A phenylalanine on a loop near the start of the target chain sat at the heart of this binding site, with lysine and arginine side chains close by. The target was a putative XRE family transcriptional regulator from bacteria, and the binder was a nanobody. All structures and binding effects described here came from computer models, and none should be taken as an experimental result.

Target sequence: MKHVKTRPKSIFAPRYIQFISDLVKIRKKKNWSQRKLAEVAKVSNCFIGRTETKERRLDLIETIDLMKHLGLSKAEIIKKIGKLL

Starting nanobody: QVQLQESGGGLVQAGGSLRLSCAASGRTLSDYDVGWFRQAPGKEREFVAAIIRGSGTTNYADSVKGRFTISRDNAKNTVYLQMNSLKPEDTAVYYCAAADDLSYTDVKVYWGQGTQVTVSS

In silico complex, binder last:
């Protein structure tokens, strides 16, 4: 039997909450709607909406791709991910 | 499917205490991660506390650590937030949330209607 403690997930994980909040701020600073970001990232409006409410958990590759579409450089992406450590 | 009803909010003087309740119907609340959020006027909704299904592990925002305690009473299908040493900056509408993983990527979140807490100086 595996004895693994359940950890806080997305909506209840402060590091994830702050990370998503930071991405929302970047989108808003660009004066982009969720629809504009969805268009740029070639995903559905629903994907962006549910990501920002934390009802859709990003995997690693989706996270990196989204940050690239938001215009973050490689260095900025590394720095922002580093804050999760 | 789960319905959440908060209660226990009100007006209290700084330094006082309140206990918020989040009663669930439709489903057993112990099958969910459950937490509290709060939103003050003109501010974003912020995380306050959570209690994790199974383990009962608790997690708190730094601003409330040592003052607030989240707990669960399975017999009453209710989660509580005991708020001690209240400060004016704790004034907000407090929301209960229950979260369930539908899949690896999708989370279903159920929200209560909120209960007002006002801390007077």
């Amino acid at each position: 039997m595996k004895h693994v403690k359940t950890r806080p997930k997305s909506i209840f994980a402060p590091r994830y909450i702050q990370f998503i909040s930071d991405l929302v701020k970047i989108r808003k600073k660009k004066n982009w709607s969720q629809r504009k970001l969805a268009e740029v990232a070639k995903v559905s409006n629903c994907f962006i909406g549910r990501t920002e409410t934390k009802e859709r958990r990003l995997d690693l590759i989706e996270t990196i791709d989204l940050m690239k579409h938001l215009g973050l450089s490689k260095a900025e992406i590394i720095k922002k991910i580093g804050k999760l450590l | 499917q789960v319905q959440l009803q908060e209660s226990g909010g009100g007006l209290v003087q700084a330094g006082g205490s309140l206990r918020l309740s989040c009663a669930a119907s439709g489903r057993t609340l112990s099958d969910y991660d459950v937490g509290w959020f709060r939103q003050a006027p003109g501010k974003e909704r912020e995380f306050v506390a959570a209690i994790i299904r199974g383990s009962g592990t608790t997690n708190y925002a730094d601003s409330v650590k040592g003052r607030f305690t989240i707990s669960r009473d399975n017999a009453k299908n209710t989660v509580y937030l005991q708020m001690n040493s209240l400060k004016p900056e704790d004034t907000a509408v407090y929301y209960c949330a229950a979260a369930d993983d539908l899949s690896y990527t999708d989370v279903k979140v159920y929200w209560g209607q909120g209960t007002q807490v006002t801390v007077s100086s």

Residues are numbered sequentially along each chain, without an antibody numbering scheme. In the starting model, the nanobody's D33, F37, F47, A50 and A99 surrounded that phenylalanine, the target's F12, while CDR3 ran along the target's E55 to R57. Each candidate was made by mutating the current lead, initially the starting nanobody, and was compared with it.

## Candidate 1: Y104S

Y104, in CDR3, only grazed the target's R57. Replacing it with serine brought a predicted loss. S104 made a backbone hydrogen bond to R57, but the nanobody's F47 and N59 lost contact with the target's P14 and P8, respectively. The small side chain may have let the loop settle differently.

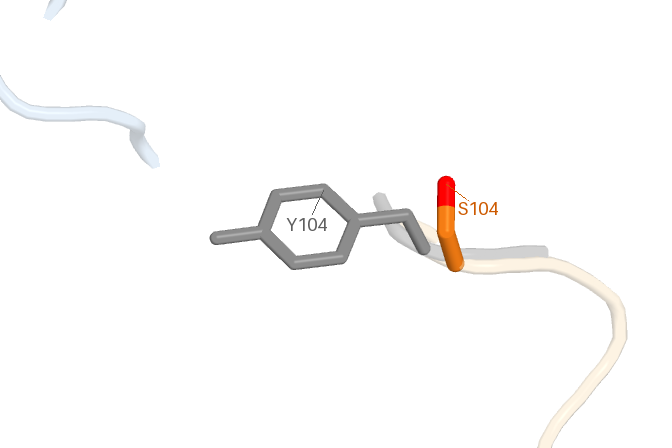
Y104S, with the old side chain in gray and the new in orange; target residues are blue in these close-ups, though none is near enough to appear here. The close-ups each come from a single predicted structure, whose polar contacts are dashed; the description keeps to bonds found in a majority of the models.

## Candidate 2: V107A and V109Y

Both CDR3 valines rested against the target's E55. V107 also shared a backbone hydrogen bond with it, and V109 touched the target's I11. Changing them to alanine and tyrosine caused a large predicted loss, and the model could not place the binder with confidence. A cavity at 107, crowding at 109 or both could have been responsible.

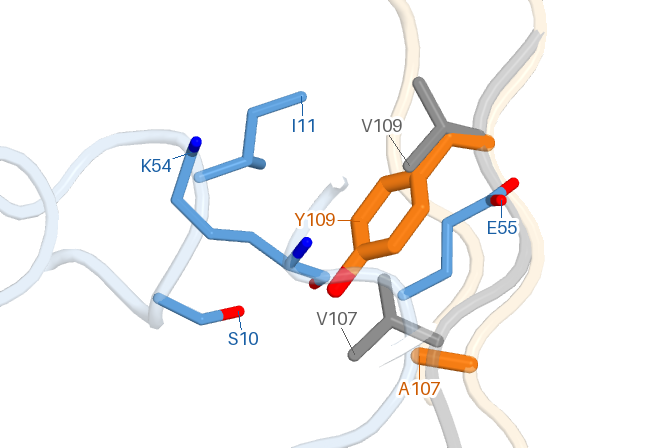
V107A and V109Y overlaid on the lead's pose, beside target residues S10, I11, K54 and E55.

## Candidate 3: D106Y

D106 in CDR3 formed a salt bridge with the target's R50. With tyrosine there, predicted binding was about the same. Y106 lay against the target's R56 and hydrogen-bonded to it, apparently a fair trade for the salt bridge. The starting nanobody remained the lead.

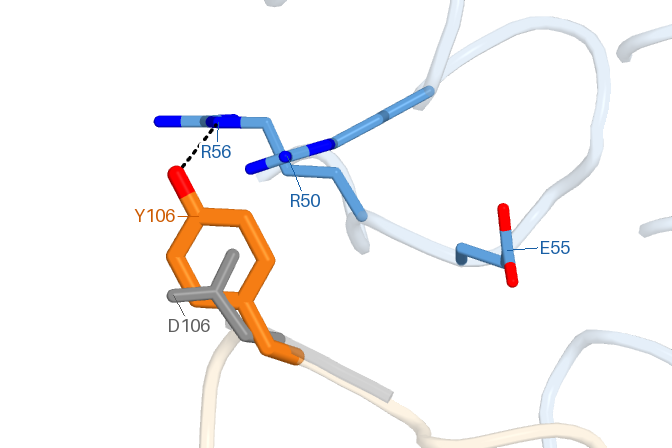
D106Y with target residues R50, E55 and R56.

## Candidate 4: T105S

This mutation removed a methyl group from a CDR3 residue whose backbone hydrogen-bonded to the backbone of the target's R57. The prediction hardly moved, and the lead stood. S105 kept the bond, which presumably did not need the methyl.

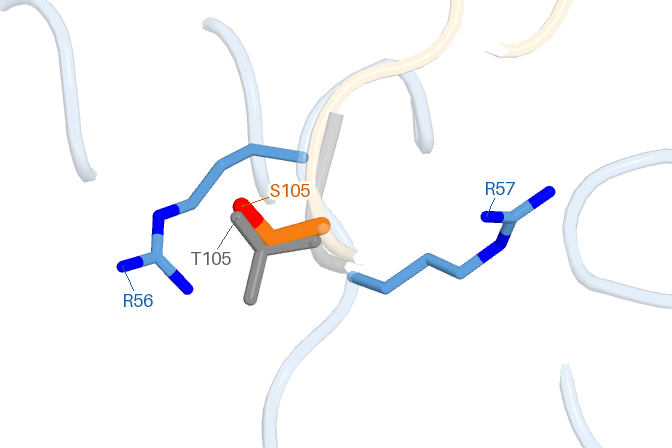
T105S beside the target's R56 and R57.

## Candidate 5: D106Y and V107I

Tyrosine again replaced the aspartate paired with the target's R50, while isoleucine replaced the valine lying on the target's E55. Together they gave a predicted gain and became the current lead.

Y106 now packed against both R50 and R56 of the target, with hydrogen bonds to R56 and, through backbone, R57. I107 kept the backbone bond to E55 and also reached the target's K9, I11 and R57. The nanobody's D33 and A99 picked up contacts with K9 too. Since D106Y alone had been neutral, the extra carbon at 107 probably mattered, either by itself or in partnership with the tyrosine.

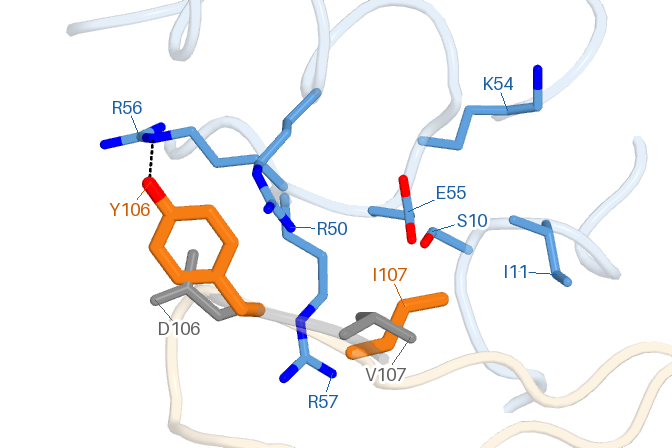
D106Y and V107I among target residues including I11, R50, E55, R56 and R57.

## Candidate 6: Y106N

Asparagine took the place of the tyrosine spanning the target's R50 and R56. The result was a predicted loss. N106 made only a hydrogen bond to R50, suggesting that a small amide could not replace a broad ring against two arginines.

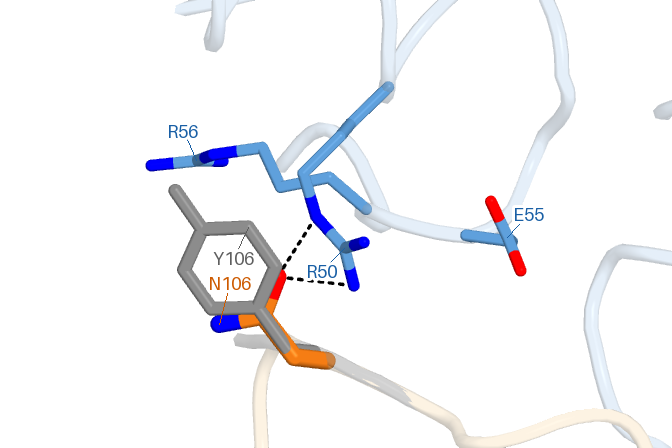
Y106N with the target's R50, E55 and R56.

## Candidate 7: D100T

D100 in CDR3 had only marginal contact with the target's K9. Threonine at this position produced a predicted gain and was carried forward. T100 was just as peripheral, and the nanobody's Y106 and I107 even lost their contacts with the target's R57, so the interface offered no clear explanation.

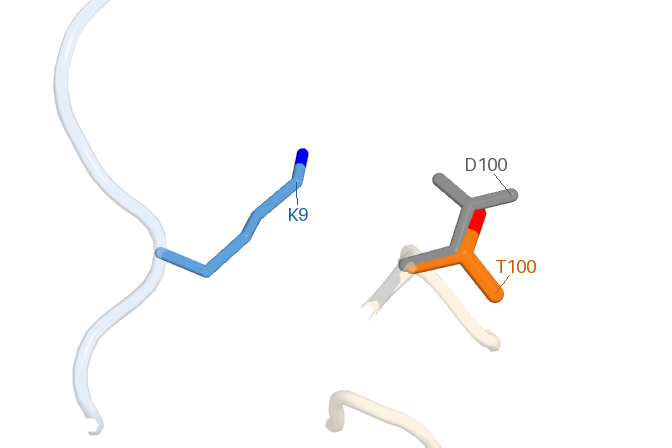
D100T near the target's K9.

## Candidate 8: R53V

R53 in CDR2 leaned on the target's T6 and held its positive charge close to the target's K9. A predicted gain followed the switch to valine, making this the current lead. V53 formed a backbone hydrogen bond to T6, and the nanobody's D33 gained a salt bridge with K9. Removing the competing charge likely allowed the lysine to pair with that aspartate.

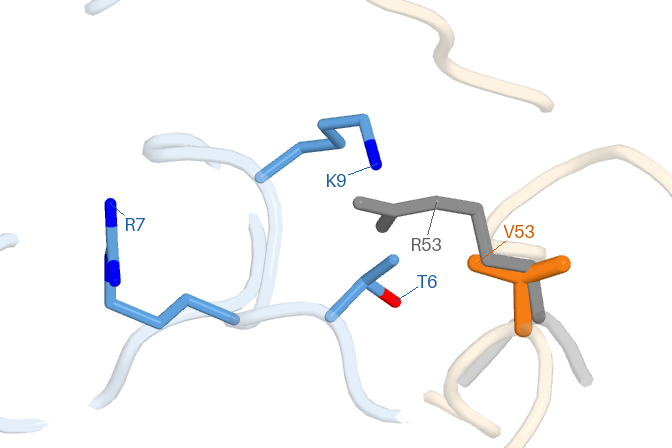
R53V alongside target residues T6, R7 and K9.

## Candidate 9: A99D

A99, at the base of CDR3, nestled against the target's K9, I11 and F12. Aspartate here led to a large predicted loss, with no reliable binding pose. Despite the lysine nearby, a larger, charged group was probably hard to bury against the isoleucine and phenylalanine.

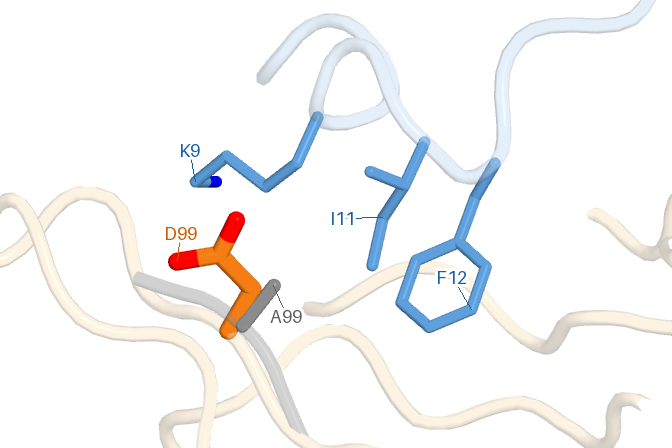
A99D overlaid on the lead's pose, with the target's K9, I11 and F12.

## Candidate 10: D101E

D101 in CDR3 touched the target's K9 and formed salt bridges with both K9 and R57. Lengthening it to glutamate kept the charge, yet the predicted loss was large. E101 held on to R57 but lost K9 entirely. The shorter side chain seems to have placed its carboxylate where both partners could reach it.

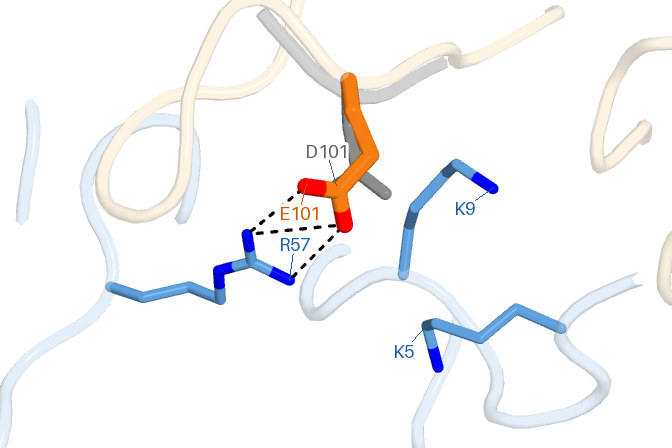
D101E with target residues K5, K9 and R57.

## Candidate 11: I107T

Threonine replaced the isoleucine that sat against the target's K9, I11 and E55. A large predicted loss resulted. T107 retained the K9 contact and the backbone bond to E55 but no longer packed against I11 or E55, and the nanobody's A99 also lost I11. A smaller, more polar side chain probably filled this space poorly.

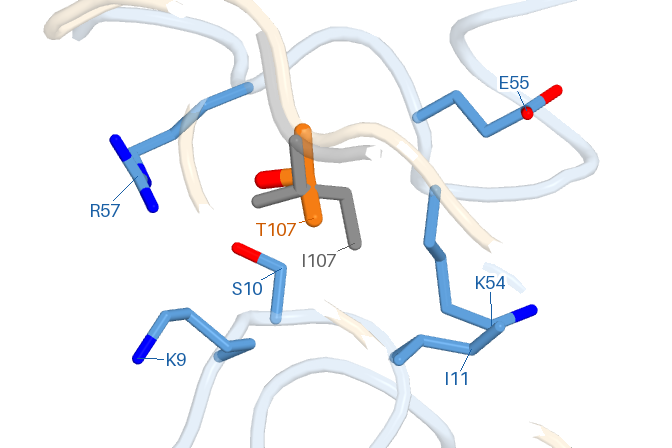
I107T among target residues including K9, I11, E55 and R57.

## Candidate 12: D33N

D33 in CDR1 touched the target's K9 and F12, binding the lysine through a salt bridge and a hydrogen bond to its backbone. Asparagine, similar in shape but neutral, came with a large predicted loss. N33 kept only F12, and the nanobody's A99 and D101 stopped packing against K9. The negative charge appears to have held the lysine in place for several neighbors.

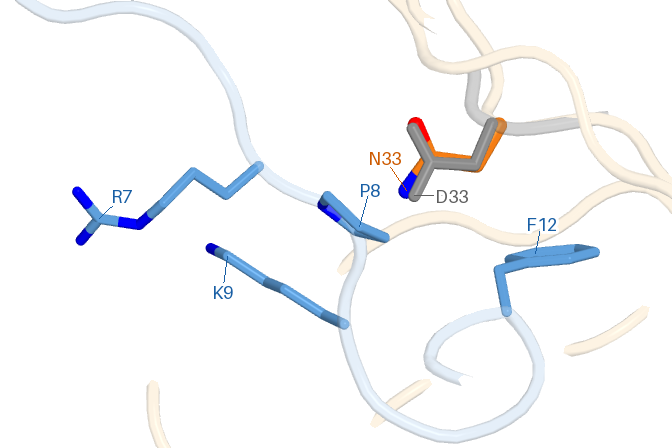
D33N with the target's R7, P8, K9 and F12.

## Candidate 13: Y106Q

The tyrosine lying across the target's R50 and R56 was changed to glutamine. This registered as a predicted loss. Q106 hydrogen-bonded to R50 and touched R56, but gave up the packing on R50 and the hydrogen bond to R56. As with asparagine, an amide seemed a poor substitute for the ring.

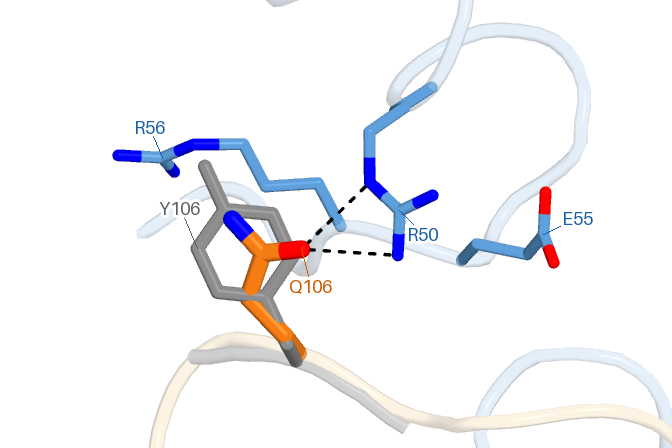
Y106Q beside target residues R50, E55 and R56.

## Candidate 14: D33V

Valine replaced the aspartate that gripped the target's K9 and bordered its F12. The model returned a large predicted loss and no trustworthy pose. A hydrocarbon side chain might suit F12, but it could supply neither polar bond to K9, which likely counted for more.

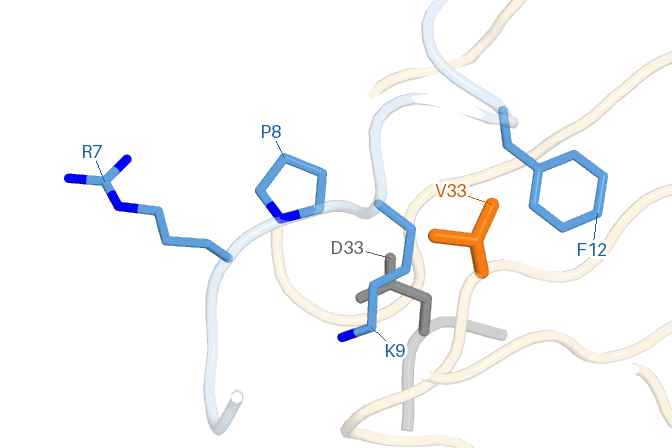
D33V with target residues R7, P8, K9 and F12.

## Candidate 15: Y104I

In the current lead, Y104 made a backbone hydrogen bond to the target's R57. Isoleucine left predicted binding essentially unchanged and was not carried forward. I104 made the same bond, so the ring appeared dispensable. The earlier result with serine hinted that bulk or hydrophobicity still helped, although it came from a different lead.

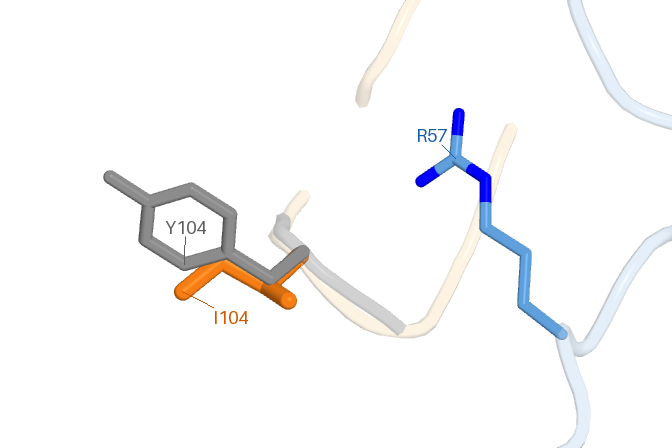
Y104I next to the target's R57.

## Candidate 16: D33K

This mutation reversed the charge of the aspartate paired with the target's K9 and resting on its F12. The predicted loss was large, and no convincing pose emerged. A lysine here would probably repel K9, and like asparagine and valine it lacked the negative charge this position seemed to require.

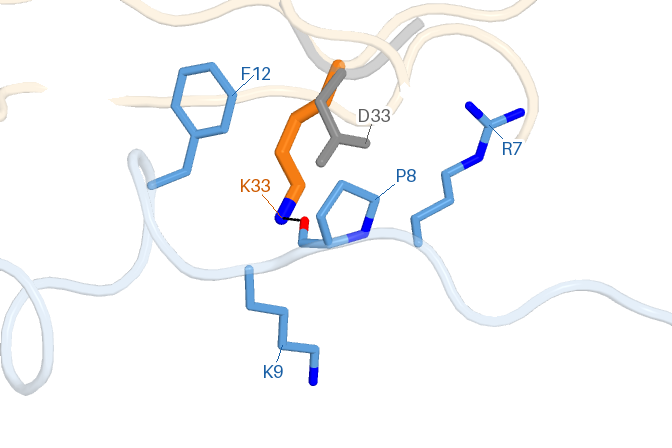
D33K near the target's R7, P8, K9 and F12.

## What the target wants

Candidate 8 was the best design overall, carrying R53V, D100T, D106Y and V107I. It showed a large predicted gain over the starting nanobody, with a confidently modelled interface.

Final nanobody: QVQLQESGGGLVQAGGSLRLSCAASGRTLSDYDVGWFRQAPGKEREFVAAIIVGSGTTNYADSVKGRFTISRDNAKNTVYLQMNSLKPEDTAVYYCAAATDLSYTYIKVYWGQGTQVTVSS

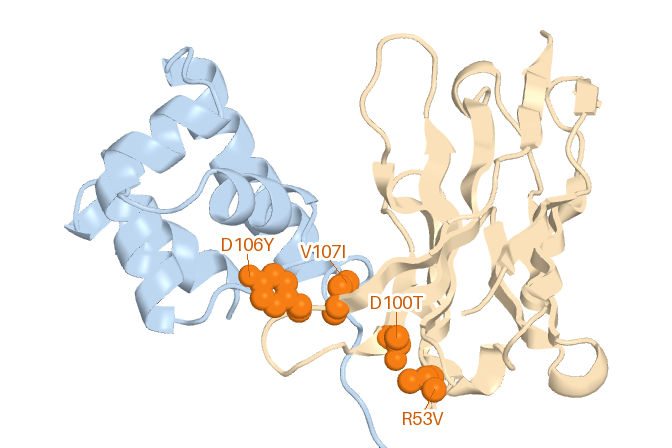
The whole final complex, with the target in pale blue, the binder in pale orange and the side chains that differ from the start as orange spheres.

The predictions favored a binder that satisfied the target's K9 while enclosing its I11 and F12. For the lysine, that meant aspartates at binder positions 33 and 101 and no positive charge at 53. For the hydrophobic pair, it meant a small, nonpolar A99 and the larger I107, supported by the framework's F37 and F47, which were never varied.

Along the target's other loop, the favored design used backbone hydrogen bonds from binder positions 105 and 107 to R57 and E55, with a tyrosine at 106 lying across the target's R50 and R56. Threonine was preferred to aspartate at 100 for unclear reasons, while 104 accepted isoleucine and 105 accepted serine.

The predictions argued against serine at 104, amides at 106, threonine at 107, a buried acid at 99, and shrinking 107 while enlarging 109. Around the target's K9, even conservative changes were best avoided: both neutralizing the binder's D33 and lengthening its D101 brought large predicted losses.